Nanobody substitutions against a DUF4304 domain-containing protein

The target is a DUF4304 domain-containing protein from the Parcubacteria group.

Target sequence: MTFRINNLNYNLTELVRRLGYRPIGYTPQNELNCVRPLGGDYPRFHIYLKEDPRIITFNIHLDQKKPSYEGTAAHAGDYESDAVKQEVEWLKKVIYESA

Starting nanobody, numbered sequentially rather than by an antibody scheme: EVQLVESGGGLVQPGGSLTLSCAASGFTVSRYVMAWYRQAPGKKRELVAGIKRRGTPFYDDSVKGRFTISRDNAKNSVYLQMNSLRAEDTAVYYCARLAVFVDDDERTVWGQGTLVTVSS

Co-folded model of the target and the binder:
Amino acid sequence: MTFRINNLNYNLTELVRRLGYRPIGYTPQNELNCVRPLGGDYPRFHIYLKEDPRIITFNIHLDQKKPSYEGTAAHAGDYESDAVKQEVEWLKKVIYESA
Amino acid sequence: EVQLVESGGGLVQPGGSLTLSCAASGFTVSRYVMAWYRQAPGKKRELVAGIKRRGTPFYDDSVKGRFTISRDNAKNSVYLQMNSLRAEDTAVYYCARLAVFVDDDERTVWGQGTLVTVSS
């Protein structure tokens, strides 16, 4: 799931730590790679931040250790989709309140 | 109706100072992120300075230490104090009311701009 904010000259490392995320490096596409565990090693939220001069793009997904077997993907997909939607709503709320 | 009206632009020598003013109407400036942008000929419109709803300023690195943004809630106005002006500061300066989210229905509101020319 993706959303975009106007770039208010953010320090990206400070921003993601305020959002409860830990940076783990940059992708080859120069995106900041961050994780937030949900109580164990997995599952965990995974965000990528692409910073442009005017816009910061967030791409969020739920990172699972092992792929689901195809026959069970429908139920796992529904829970994953709802969890990601709730995380995006939370991220947007925190970002809005700090702006 | 929501409006932003800039003033205070003009011709100034390098090393000089100007104060830009932005008078807002139709909304309360302290409820929004307010900012100054500039656009030089042939360049993209770029952030110069902003002020968050709680009053924390932020600046582009190129103007840090030379420019100061401020807000007067009683006058519903935002100001940009520009000191130690350089030729590269020559641009049209725009006041803006920023949306936090790019896809938000509350779009960025722009003023018409005020020209600042720094010429030796």
């Amino acid at each position: 799931m993706t959303f975009r904010i106007n770039n208010l000259n953010y320090n990206l490392t400070e921003l993601v730590r305020r959002l409860g995320y830990r940076p783990i490096g940059y992708t080859p596409q120069n995106e900041l790679n961050c994780v937030r565990p949900l109580g164990g090693d997995y599952p965990r939220f995974h965000i990528y931040l692409k910073e442009d001069p005017r816009i910061i793009t967030f791409n969020i997904h739920l990172d699972q250790k092992k792929p689901s077997y195809e026959g069970t993907a429908a139920h796992a997909g529904d829970y994953e989709s709802d969890a990601v939607k709730q995380e995006v709503e939370w991220l947007k709320k925190v970002i809005y309140e700090s702006a | 109706e929501v409006q932003l009206v800039e003033s205070g632009g003009g011709l100034v020598q390098p090393g000089g100072s100007l104060t830009l003013s932005c008078a807002a109407s139709g909304f309360t400036v302290s409820r929004y992120v307010m900012a100054w942008y500039r656009q030089a000929p042939g360049k993209k419109r770029e952030l110069v300075a902003g002020i968050k709803r709680r009053g924390t300023p932020f600046y582009d690195d190129s103007v840090k230490g030379r420019f100061t943004i401020s807000r007067d809630n009683a006058k519903n106005s935002v100001y940009l104090q520009m000191n130690s002006l350089r030729a590269e500061d020559t641009a049209v300066y725009y006041c803006a009311r920023l949306a936090v989210f790019v896809d938000d229905d509350e779009r960025t509101v722009w003023g018409q701009g005020t020209l600042v020319t720094v010429s030796s």

All structures and statements about binding here are predictions from a modeled interface, not measurements.

The first step, Y59F, is predicted to stabilize the complex. This CDR2 residue hydrogen bonds to target Asn9 through its backbone, whether it is tyrosine or phenylalanine, so the contacts do not explain why removing the hydroxyl helps. The variant becomes the current lead.

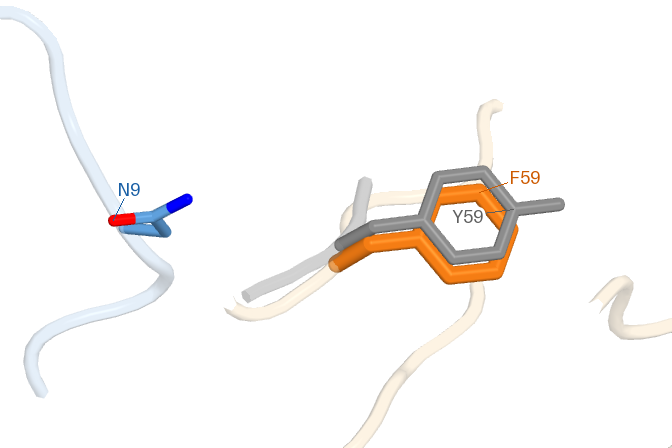
Y59F beside target Asn9, with the old side chain in gray, the new one in orange and the target in blue. These views use one predicted model apiece and draw its polar contacts as dashes; the text counts only contacts that most of the models share.

With V100Y+F101W in CDR3, computed binding goes down sharply. In the current lead, Val100 pairs its backbone with target Asn6 and touches target Tyr96 and Ala99, while Phe101 lies against target Phe3, Ile5, Lys92, Ile95 and Tyr96. The variant cannot be placed reliably and is dropped. The larger rings may not fit, though neither can be blamed individually.

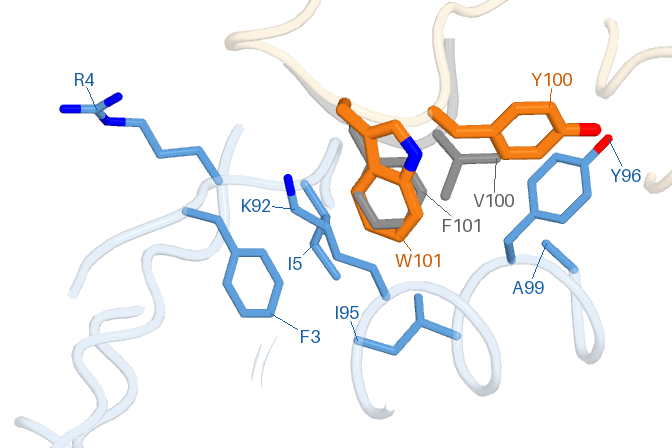
V100Y+F101W with target Phe3, Arg4, Ile5, Lys92, Ile95, Tyr96 and Ala99.

V102Q, also in CDR3, is expected to give a weaker binder. Val102 makes a backbone hydrogen bond with target Arg4 and rests against Arg4, Ile5, Asn6 and Ile55. Glutamine keeps the backbone bond and adds a hydrogen bond to Asn6 but loses Ile5, suggesting that nonpolar packing is worth more here. Valine stays.

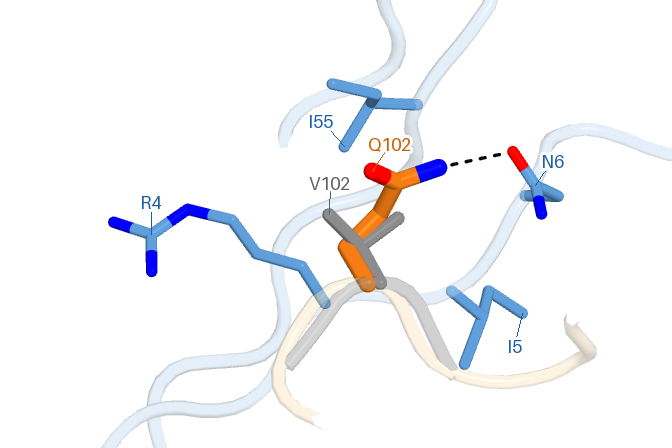
V102Q with target Arg4, Ile5, Asn6 and Ile55.

A99V+V102I is predicted to be helpful. Binder position 99 keeps its backbone hydrogen bond to target Asn6, and Ile102 meets the same target residues as valine did. Its extra carbon may fill that patch more completely, but the two substitutions are not tested separately. Both enter the current lead.

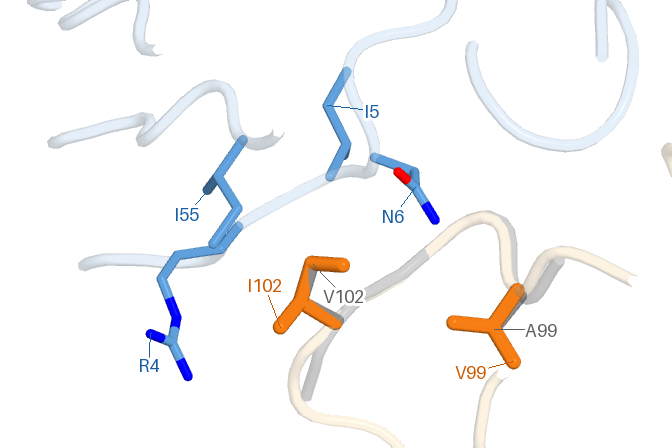
A99V+V102I with target Arg4, Ile5, Asn6 and Ile55.

K52D in CDR2 is predicted to destabilize the complex severely. Aspartate still touches target Ala99, as lysine did, but binder Val100 loses its packing against target Tyr96 and Ala99. Since Ala99 ends the target chain, its terminal carboxylate may favor a positive neighbor over a negative one. Lys52 is retained.

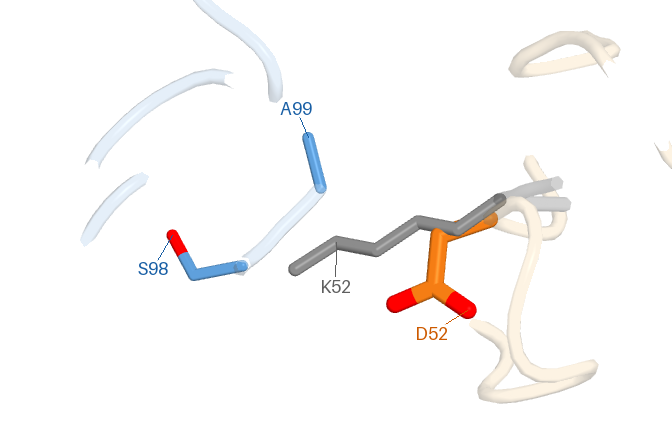
K52D with target Ser98 and Ala99.

F59S leaves computed binding about the same. Serine makes the same backbone hydrogen bond to target Asn9, a contact that needs no aromatic ring. The current lead keeps Phe59.

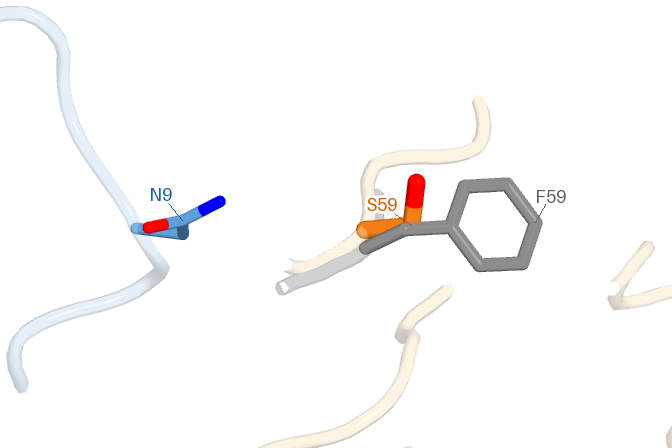
F59S with target Asn9.

The next step, R53L in CDR2, is predicted to be very harmful. Arginine lies against target Tyr96 and hydrogen bonds to its side chain and to the backbones of Tyr96 and Ala99. Leucine, whose side chain cannot donate such bonds, manages only packing and a backbone bond with target Ala99, which also loses contact with binder Val100. The substitution is discarded.

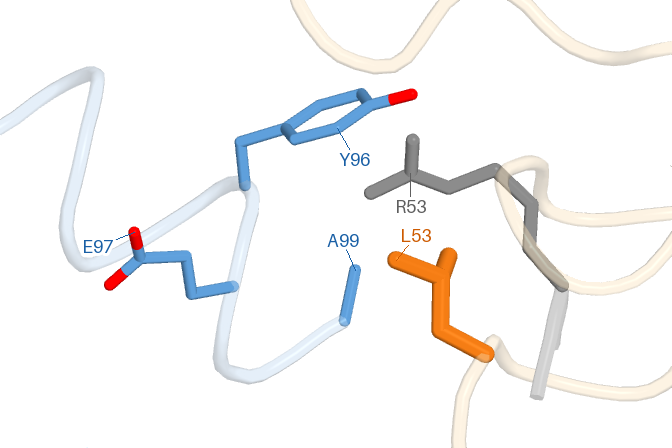
R53L with target Tyr96, Glu97 and Ala99.

The K52R+I102D variant is expected to be a much weaker binder. Arg52 adds a hydrogen bond to the backbone of target Leu8. Asp102 forms a salt bridge with target Arg4 but gives up the backbone pairing and its contacts with Ile5 and Asn6, while binder Asp103 loses its own hold on Arg4. The aspartate is the likelier cause, although this step does not isolate it. Neither substitution is kept.

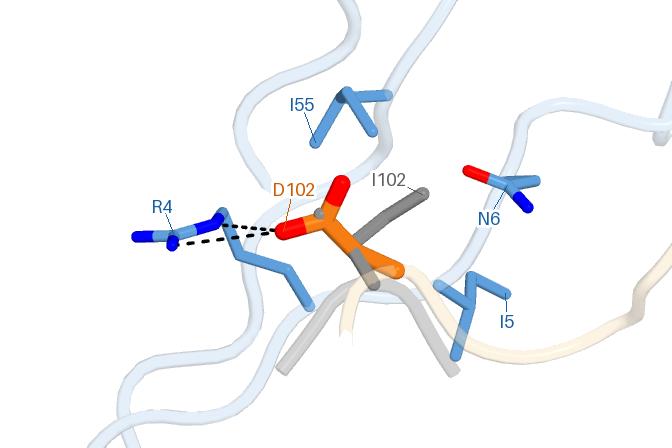
I102D with target Arg4, Ile5, Asn6 and Ile55.

Computed binding falls steeply with R53F. The ring sits against target Tyr96 and Ala99 but makes none of arginine's hydrogen bonds, and binder Val33 and Val100 lose packing in the same area. Together with the leucine result, this suggests that hydrophobic bulk cannot replace those polar contacts. Arg53 stays.

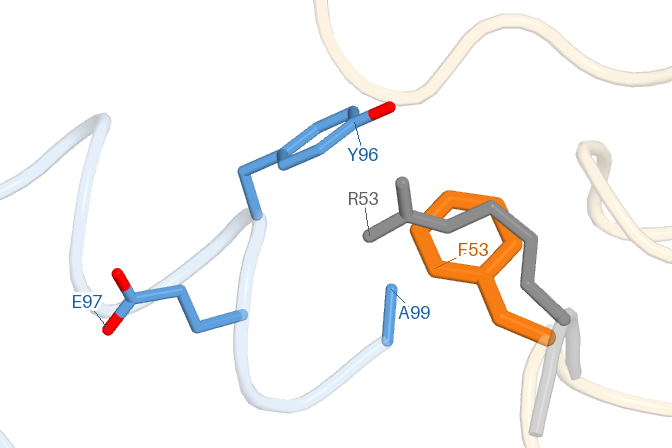
R53F with target Tyr96, Glu97 and Ala99.

T108D, late in CDR3, is predicted to stabilize the complex. Threonine only grazes target Asn6, whereas aspartate hydrogen bonds to it and forms a salt bridge with target Arg54. The carboxylate appears to put a nearly idle position to work, and it joins the current lead.

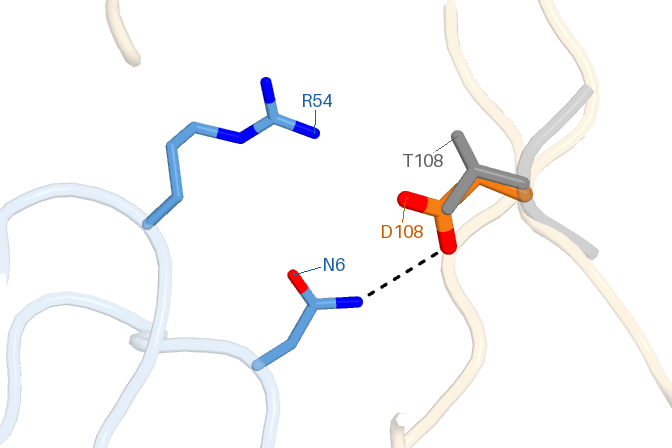
T108D with target Asn6 and Arg54.

With D108A, computed binding goes down. Alanine loses both the hydrogen bond to target Asn6 and the salt bridge to target Arg54, and the binder's framework Trp110 no longer leans on that arginine. This supports a role for the carboxylate, so Asp108 remains.

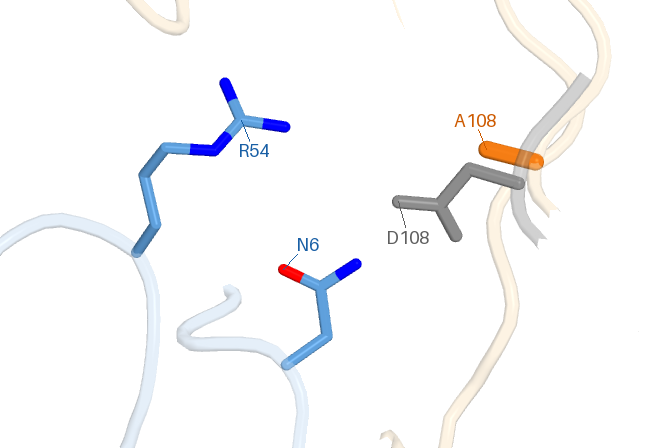
D108A with target Asn6 and Arg54.

F58N in CDR2 is predicted to be harmful. Phenylalanine covers target Leu8, while the smaller, polar asparagine hardly reaches Leu8 or Asn9. Elsewhere, binder Phe101 gains contact with target Phe3, and binder Ile102 loses target Ile55. Uncovering the hydrophobic leucine probably accounts for the cost, and Phe58 is kept.

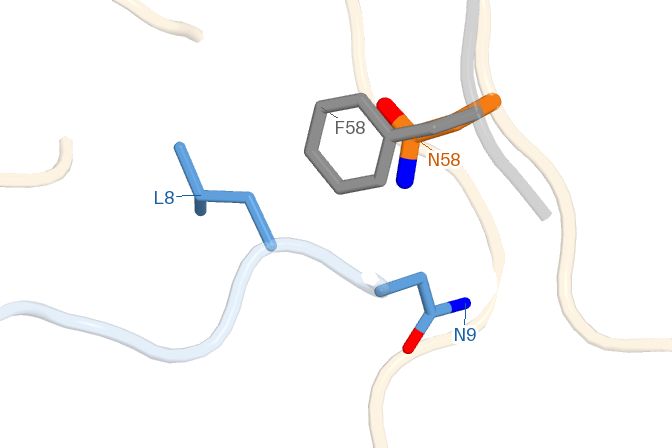
F58N with target Leu8 and Asn9.

I102D+D103I is predicted to destabilize the complex greatly. After this swap, Ile103 takes over the packing against target Ile5, Asn6 and Ile55, but Asp102 only brushes target Arg4, and the hydrogen bonds and salt bridge to that residue disappear. Binder Asp105 gains a salt bridge with target Arg54, while binder Asp108 loses its bond to Asn6. The loop seems to shift register, and the swap is rejected.

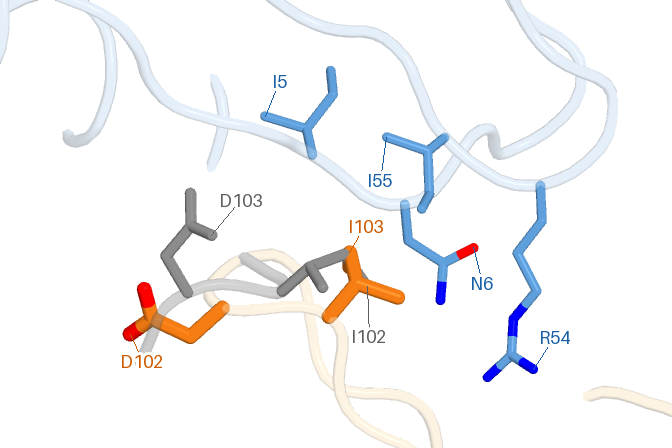
I102D+D103I, with the old binder laid onto the new pose, beside target Ile5, Asn6, Arg54 and Ile55.

V100I is predicted to be harmless, with no clear gain. Isoleucine preserves the backbone pairing with target Asn6 and the packing against target Tyr96 and Ala99. There seems to be room for one more carbon, but the current lead keeps valine.

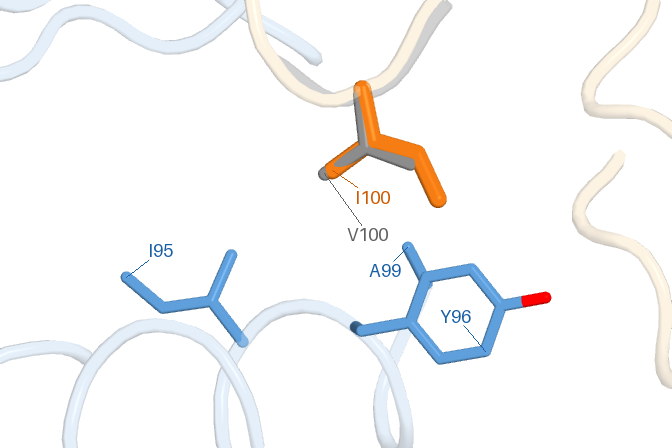
V100I with target Ile95, Tyr96 and Ala99.

R54Y, in the binder's CDR2, makes little difference to computed binding and is not adopted. Either side chain only skims target Glu97. Binder Arg53 loses its hydrogen bond to the side chain of target Tyr96, which hints that its bonds to the target backbone matter more.

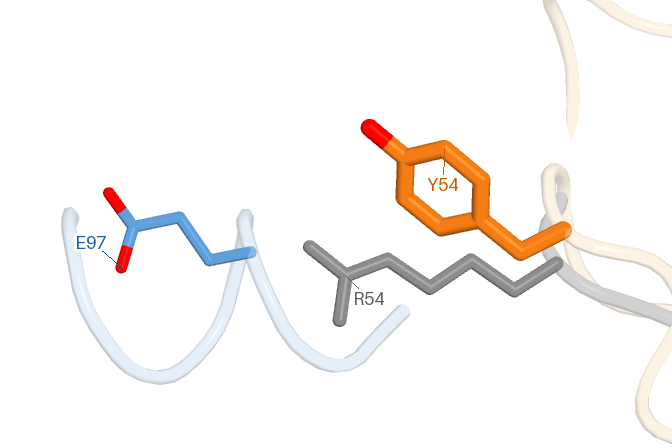
R54Y with target Glu97.

V99K is expected to make a weaker binder. The backbone hydrogen bond to target Asn6 survives, but binder Asp108 loses its bond to the same residue. A long, positive side chain may draw the aspartate away from its partner. Val99 stays.

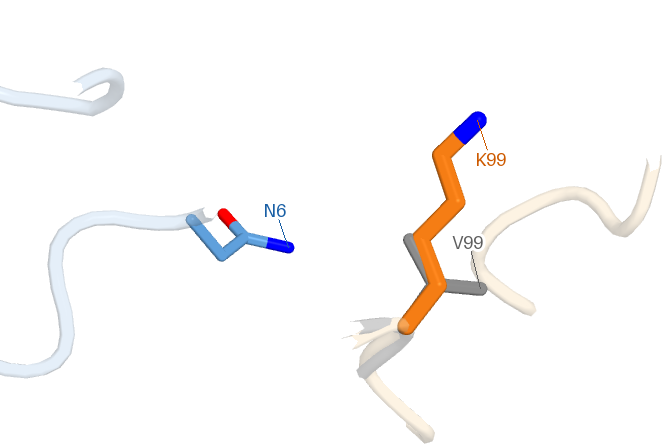
V99K with target Asn6.

L98F in CDR3 is predicted to be very harmful. Leucine makes only marginal contact with target Asn6 and Leu8, and phenylalanine does settle against Leu8. However, binder Asp108 and Trp110 lose their salt bridge and packing with target Arg54, and binder Arg53 loses a hydrogen bond to target Tyr96. The ring may push the surrounding interface out of place, so leucine is retained.

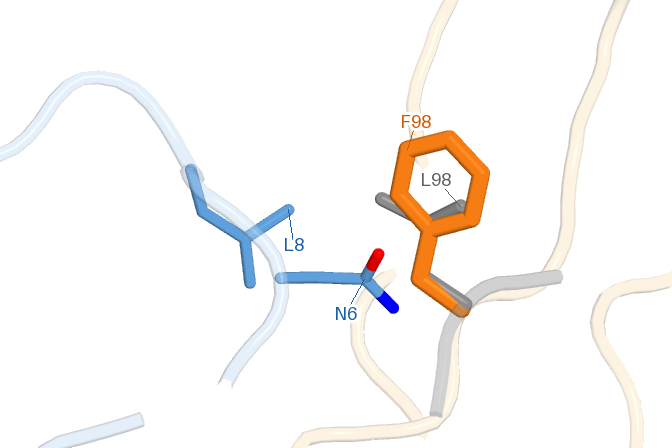
L98F with target Asn6 and Leu8.

With I102E, computed binding goes down by a wide margin. Glutamate keeps the backbone bond to target Arg4 and still touches Arg4 and Ile55, but it loses Ile5 and Asn6, and binder Asp103 stops packing against Arg4. A charge appears poorly suited to this partly hydrophobic patch, even beside an arginine. Ile102 remains.

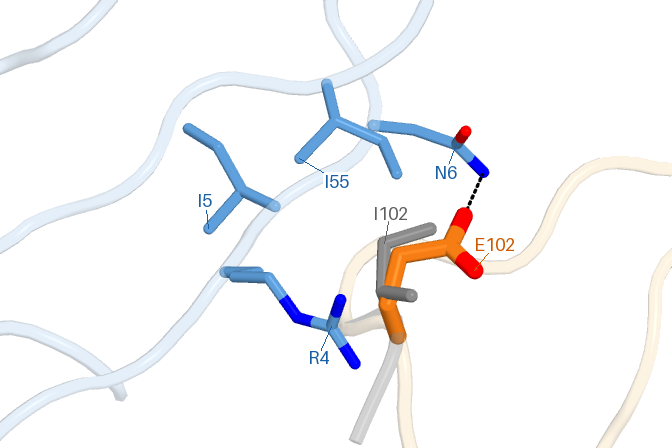
I102E with target Arg4, Ile5, Asn6 and Ile55.

The best design overall carries Y59F+A99V+V102I+T108D. Its interface is modeled with confidence, and it is expected to be a much stronger binder than the starting nanobody.

Final sequence: EVQLVESGGGLVQPGGSLTLSCAASGFTVSRYVMAWYRQAPGKKRELVAGIKRRGTPFFDDSVKGRFTISRDNAKNSVYLQMNSLRAEDTAVYYCARLVVFIDDDERDVWGQGTLVTVSS

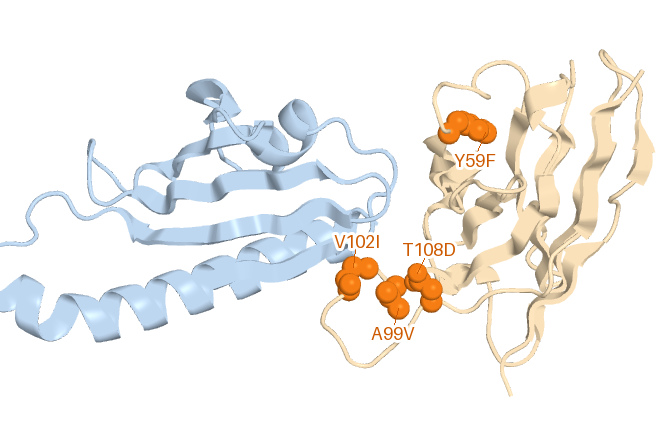
The whole final complex, with the target in pale blue, the binder in pale orange and side chains that differ from the start as orange spheres.

The predictions favor a CDR3 that pairs its backbone with the target strand at Arg4 and Asn6 and presents hydrophobic side chains along it. That means valine or isoleucine at binder position 100, Phe101 against the target helix, and a branched nonpolar residue at 102, with Ile102 plus Val99 the best combination tried. Acidic residues suit binder positions 103 and 108, where they reach target Arg4 and Arg54. In CDR2, the models favor Lys52 and the hydrogen-bonding Arg53 near the target's C-terminus, and Phe58 over target Leu8. Binder positions 54 and 59 appear more tolerant.

The predictions argue against aspartate at binder position 52, hydrophobic replacements at 53, a small polar residue at 58, lysine at 99, and polar or acidic residues at 102. They also disfavor added aromatic bulk at 98, or at 100 and 101 together. In these models, a new contact seldom pays when it costs existing backbone pairing, packing or salt bridges.